# Substitutions in a nanobody against a DUF952 protein

The starting design was a 112-residue nanobody modelled against a DUF952 domain-containing protein from Streptacidiphilus, where it sat across a helix and the loop that follows. Every gain, loss and unchanged result here, like every structure, was computed rather than measured.

Target sequence: MLFHLTPLDAWLEHPDRPYTTPSLALEGFIHCSADEDQALEVANARFRAARGPLMVLLVDEGVLDPPVRWEEAKDGGTYPHVYGPVNRAAVVGMLEVRRDAEGRWASLAVWS

Starting nanobody: EVQLVESGGGLVQAGGSLRLSCVASGITIKNDMLAWYRQPPGNERDWVATILFQYAKYADSVKGRFTVSRDNAKNTLYLQMNSLEPEDTATYYCWDLNHEIWGQGTLVTVSS

Co-folded model of the target and the binder:
């Protein structure tokens, strides 16, 4: 299971098309995380100032069309990178990233 | 048996308003990601708006003029279209991401 952080607005755009990110165009791949802890670290490092709902997409590698490569980042962590747009059927769930009282991204919650 | 049926299209003068309905049967839409699309004559189908629970996203060309909503008790998706312009002339379609179903469309003609 891969974890992908996205603003909800980006998920809602053009829902008839595979899901894409600016990083796919600029870097050639979509950034994912291996687990909740890695996703929360990325949320605080890259999405601290995000407005509106911030979501984690739960991506099933078995349904995913593009290849996944596990690559080392400059922080020393190993991250899954998706080399192509995400087919919508590969997203099997969504969680909302919740802030704590200090405004830090602190937990994932079932969204209703 | 599963279908989406649009209605409420017609001829309207520029500056006018129209409400489209999309009635679902054979499925329940309350938890689904739903969208409106439009196809202007001789052109490709364009995304208009998406709704998921209480959250909506709009194409820039309709933002502030169109409102997507739904009535879960009636299993119906709506598109309220205000301040209509001739460029809004199109066949309007509803779409359900979760069930991968399109409606048959309803024609909206905006005269100058």

Numbering is sequential along each chain and follows no antibody scheme. The nanobody's Met33, in CDR1, lay against target Trp11, Leu12 and Pro15. Framework residues Tyr37 and Trp47 joined Trp95 of CDR3 around target Pro15, with Tyr37 hydrogen-bonding to target Asp16. CDR2 covered the helix and reached target Trp111, while its Lys57 formed a salt bridge with target Glu13.

Each new design was made from the best so far, called the working design, and compared with it.

## Thr50Arg, Leu52Tyr and Tyr55Leu

The predicted binding outcome for Thr50Arg, Leu52Tyr and Tyr55Leu was a large loss. These CDR2 positions had together covered target Leu8, Leu12, Pro53 and Trp111, a largely hydrophobic surface. The variant could not be placed reliably, and no single substitution could be blamed.

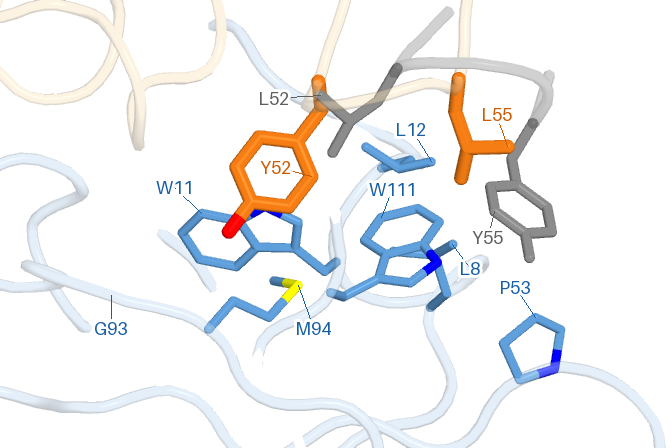
Tyr55Leu and Leu52Tyr, with old side chains gray, new ones orange, and target residues including Leu8, Leu12 and Trp111 blue. Here and below, any dashes link polar atoms that lie close in one sampled model; the description keeps to bonds found in a majority of the models.

## Tyr55Lys

As a result of Tyr55Lys, much of the predicted affinity was lost. The tyrosine had rested against target Leu8, Pro53 and Trp111, whereas the lysine variant found no convincing position. A positive charge, which is costly to shield from water, may have suited that greasy patch poorly.

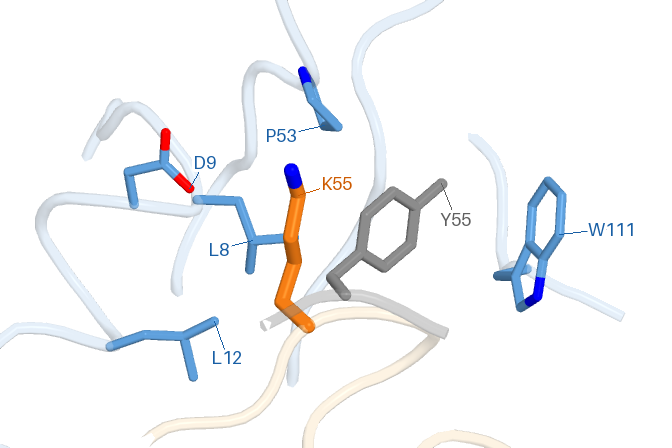
Tyr55Lys beside target Leu8, Pro53 and Trp111.

## Thr50Lys

Once Thr50Lys was introduced, the modelled interaction weakened sharply. Threonine had touched target Leu12 and hydrogen-bonded to its backbone. The new arrangement was uncertain, but a long, charged side chain probably could not replace a short hydroxyl-bearing one so near the helix.

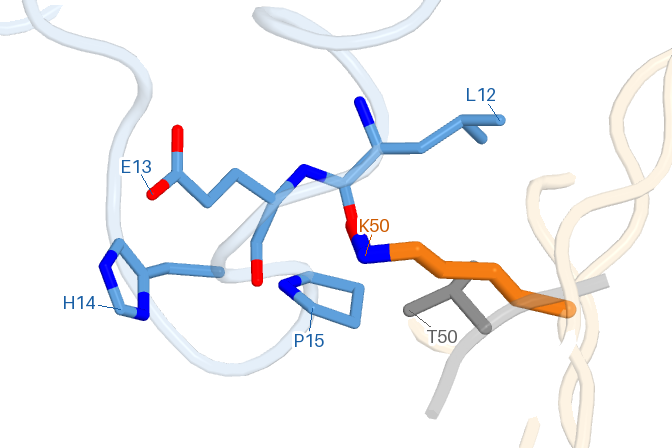
Thr50Lys beside target Leu12 through Pro15.

## Tyr55Pro

For Tyr55Pro, the computed outcome against the working design was a heavy loss, and no dependable complex emerged. Proline removed the aromatic ring that had met target Leu8, Pro53 and Trp111, and its constrained backbone may also have distorted CDR2.

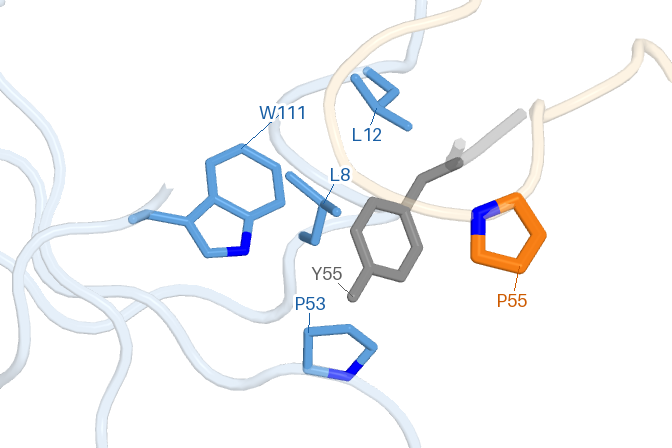
Tyr55Pro laid onto the earlier pose, near target Leu8, Pro53 and Trp111.

## Thr50Glu, Leu52Phe and Tyr55Arg

With Thr50Glu, Leu52Phe and Tyr55Arg, predicted affinity fell steeply. Charged side chains replaced neutral ones that had contacted target Leu8, Leu12 and Trp111. That was a plausible cause, though the variant's placement was unreliable and the effects could not be separated.

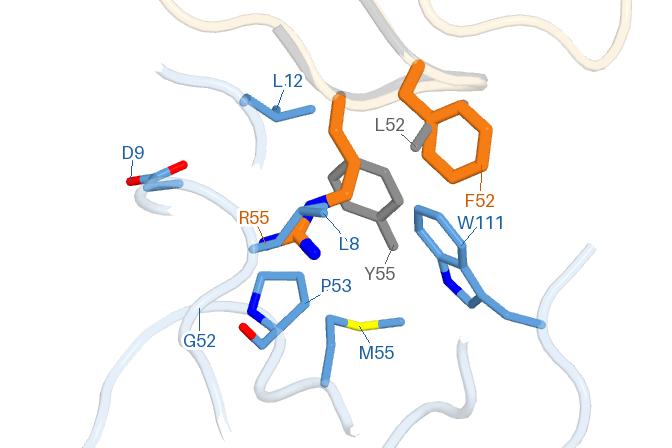
Tyr55Arg and Leu52Phe laid onto the earlier pose, near target Leu8, Leu12 and Trp111.

## Ala35Met

Once Ala35Met was made, the computed interaction became far weaker. The small CDR1 alanine had only grazed target Pro15. Methionine may have needed more room than was available, although there was no trustworthy structure to confirm crowding.

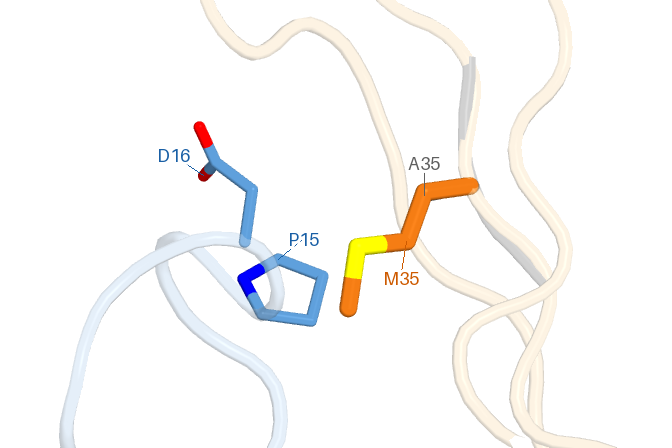
Ala35Met laid onto the earlier pose, near target Pro15 and Asp16.

## Asp32Gln, Phe53Lys and Leu97Ser

The predicted outcome for Asp32Gln, Phe53Lys and Leu97Ser was a gain, and this became the working design. Binder position 32 had no lasting contact before or after. Lys53 lay against target Trp111 and Ser112 as phenylalanine had, and Ser97 gave up leucine's faint contact with target Pro15 and Arg88. These contacts did not explain the improvement.

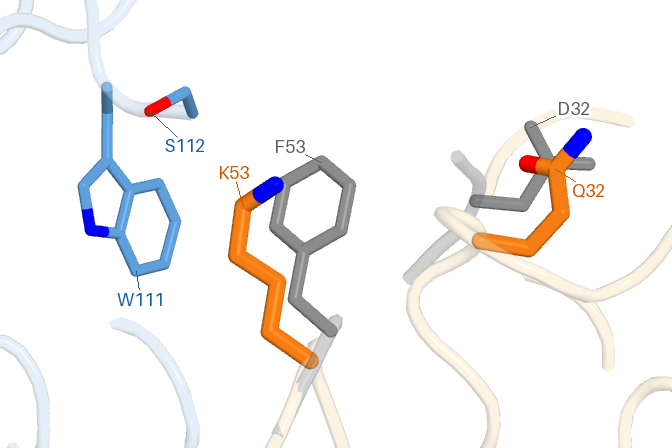
Phe53Lys and Asp32Gln, with target Trp111 and Ser112.

## Ala35Val, Thr50Met and Lys57Val

As a result of Ala35Val, Thr50Met and Lys57Val, expected affinity dropped greatly. The nanobody sat differently, with Val35 on target Leu12, Met50 on target Leu8 and Met94, and Val57 on target Leu8 and Pro53. The hydrogen bond from Thr50 and salt bridge from Lys57 were gone. Such polar links may have helped set the original orientation.

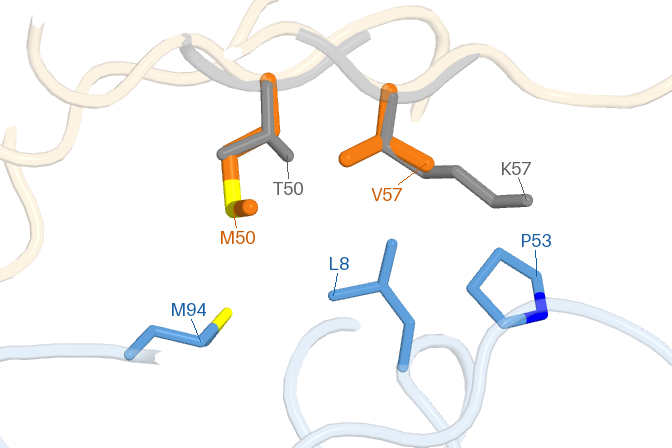
Lys57Val and Thr50Met near target Leu8, Pro53 and Met94, with the old binder laid onto the new pose.

## Trp95Tyr

Once Trp95Tyr was introduced, the modelled interaction strengthened, and the substitution was kept. Tryptophan had leaned on target Pro15 and Asp16. Tyrosine made no consistent contact in this model, but the binder's Met33 now reached target Arg88. The smaller ring perhaps let neighbouring residues settle more favorably.

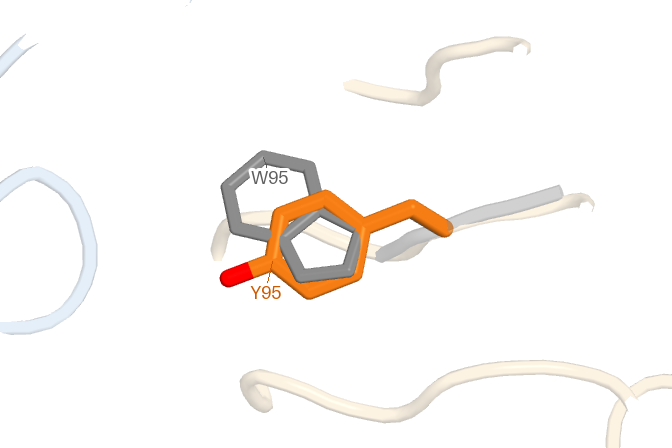
Trp95Tyr, with the old binder laid onto the new pose and no target residue near enough to draw.

## Leu52Thr, Tyr55Gly and Ser97Thr

The computed outcome for Leu52Thr, Tyr55Gly and Ser97Thr was a large loss. Leu52 and Tyr55 had covered target Leu8, Leu12 and Trp111, while Ser97 only skimmed target Arg88 and Ala89. Shrinking the CDR2 side chains probably removed useful packing, but no credible complex was available to show it.

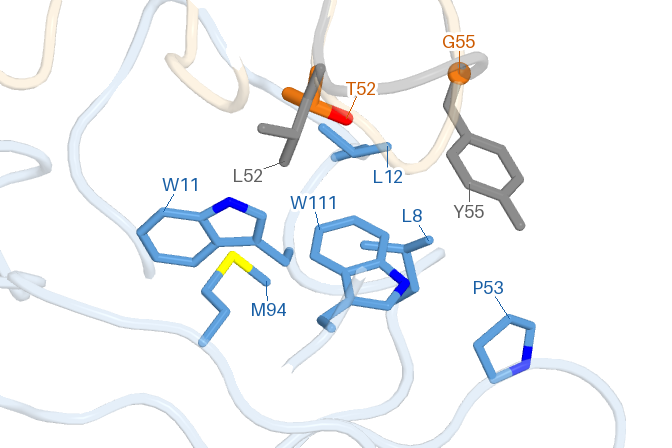
Leu52Thr and Tyr55Gly laid onto the earlier pose, near target Leu8, Leu12 and Trp111.

## Tyr55Gln

With Tyr55Gln, predicted affinity was neither appreciably gained nor lost, so tyrosine stayed. Glutamine kept the contact with target Leu8 but let go of target Leu12 and Trp111. An aromatic ring thus seemed dispensable in this design. Glutamine may have sufficed because it offered reach without lysine's charge or proline's rigidity.

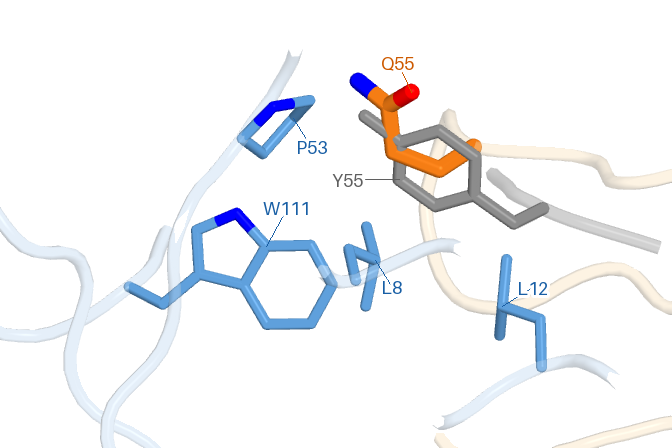
Tyr55Gln beside target Leu8, Leu12 and Trp111.

## Lys53Met, Ser97Gly and Asn98Glu

After Lys53Met, Ser97Gly and Asn98Glu, the modelled interaction persisted much as before, and none was carried forward. Met53 touched target Trp111 and Ser112 but lacked the hydrogen bond that Lys53 had by then made to the target Trp111 backbone. Binder positions 97 and 98 lost only glancing contacts. Elsewhere, Tyr95 replaced Trp47 against target Pro15, and Met33 left target Arg88. These shifts may have roughly cancelled.

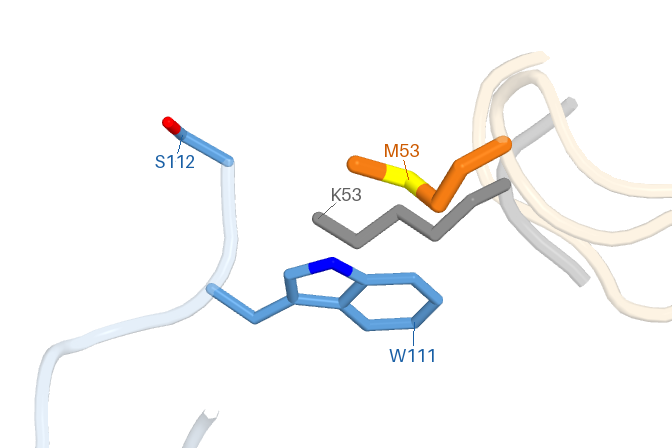
Lys53Met beside target Trp111 and Ser112.

## Gln32Asp, Leu52His and Lys53Tyr

The predicted binding outcome for Gln32Asp, Leu52His and Lys53Tyr was a gain, and all three entered the working design. The restored Asp32 made no lasting contact. Where Leu52 had met target Leu12 and Trp111, His52 lay against target Trp11 and Met94 and hydrogen-bonded to that tryptophan. Tyr53 rested on target Met94, giving up lysine's hold on target Trp111.

The unchanged Tyr55 also reached target Met55 and Met94 and hydrogen-bonded to target Glu96. Rings bearing polar groups can both pack and hydrogen-bond, which may have suited this mixed surface, though the credit belonged to the set.

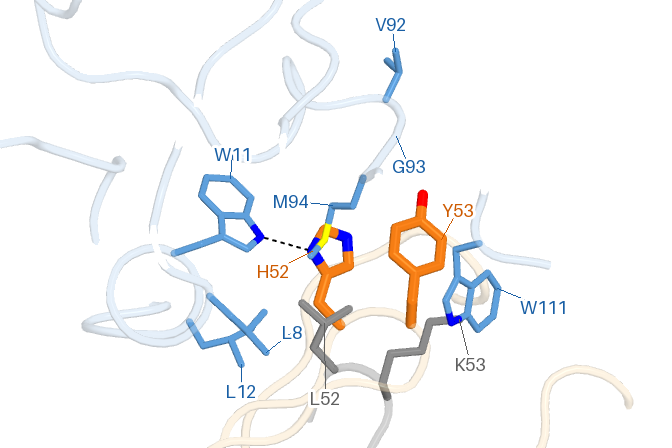
Leu52His and Lys53Tyr beside target Trp11, Met94 and Trp111.

## Gln54Gly

As a result of Gln54Gly, computed affinity hardly moved, and glutamine was retained. Its contact with target Trp111 dwindled to a light touch with glycine, suggesting that this side chain contributed little.

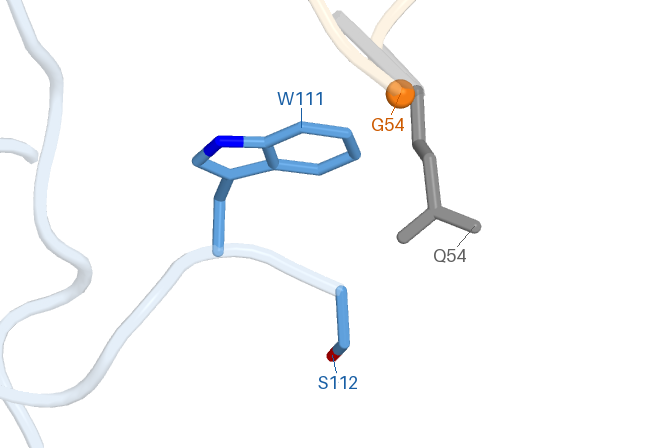
Gln54Gly beside target Trp111 and Ser112.

## Tyr55Phe, Ala56Asp and Tyr95Asp

Once Tyr55Phe, Ala56Asp and Tyr95Asp were introduced, the predicted interaction weakened severely, leaving no well-defined complex. Phenylalanine lacked the hydroxyl that had presumably bonded to target Glu96. Ala56 had brushed target Leu12, and Tyr95 lay against target Pro15 and Asp16 in the working design. The aspartates therefore risked burying charge and repelling an acidic neighbour, and any of these changes could have contributed.

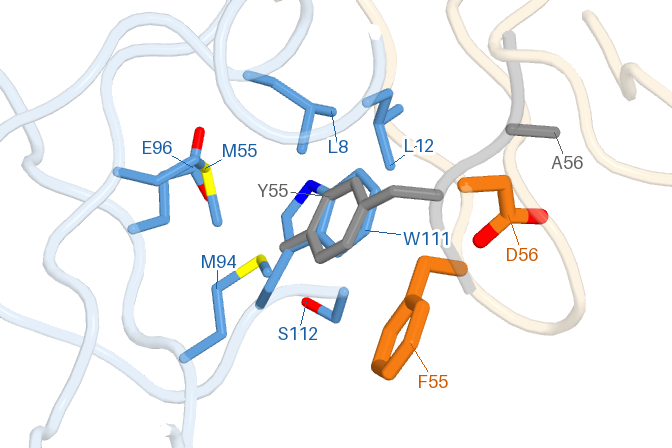
Tyr55Phe and Ala56Asp near target Leu12, Met94 and Glu96.

## Tyr53Gly, Gln54Gly and Tyr95Trp

The computed outcome for Tyr53Gly, Gln54Gly and Tyr95Trp was a large loss. Gly53 lost tyrosine's contact with target Met94, Gly54 left target Trp111, and His52 shifted its packing from target Trp11 to target Leu12. Trp95 still met target Pro15 and Asp16, but Tyr37 and Trp47 slipped off that proline. Since Gln54Gly alone had been tolerated, the other substitutions or the flexibility of adjacent glycines seemed likelier causes.

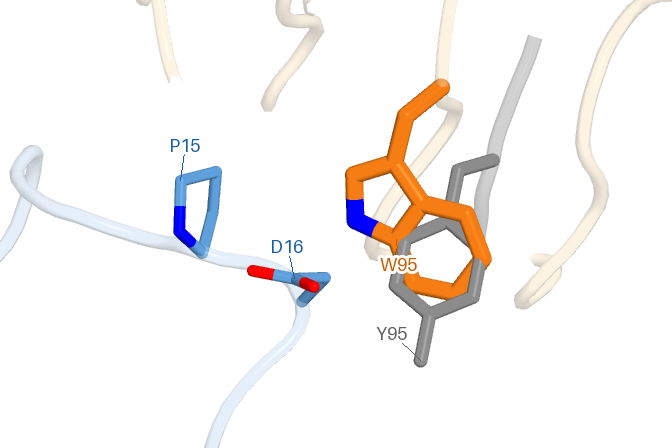
Tyr95Trp beside target Pro15 and Asp16.

## The resulting design

The best design was the one produced by Gln32Asp, Leu52His and Lys53Tyr. It differed from the start by Leu52His, Phe53Tyr, Trp95Tyr and Leu97Ser, and was predicted to bind far better, with a confidently modelled interface.

Final nanobody: EVQLVESGGGLVQAGGSLRLSCVASGITIKNDMLAWYRQPPGNERDWVATIHYQYAKYADSVKGRFTVSRDNAKNTLYLQMNSLEPEDTATYYCYDSNHEIWGQGTLVTVSS

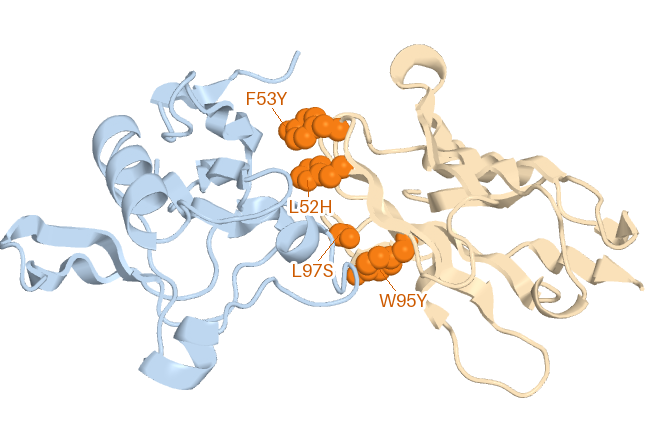
The final complex, with the target pale blue, the binder pale orange and side chains that differ from the start as orange spheres.

## What this target wants from a binder

The predictions favored a close fit around target Leu12, Pro15 and Asp16. On the binder, that meant hydrophobic Met33, small Ala35, aromatic Trp47, hydrogen-bonding Tyr37 and Thr50, and Lys57 lying along the helix, although several of these were never varied alone. In CDR3, tyrosine was preferred to tryptophan at 95, and the small, polar Ser97 ended up bonded to the backbone of target Pro15.

In CDR2, they favored polar rings: His52 against target Trp11, Tyr53 on target Met94, and Tyr55 reaching target Glu96. Glycine was tolerated at binder position 54, as was glutamine at 55 in an earlier design.

The clearest things to avoid in the binder were lysine at 50 or 55, proline at 55 and methionine at 35. Combinations that stripped CDR2 of its larger side chains, replaced its polar links with hydrophobic residues or brought acids into the interface were also predicted to bind far worse.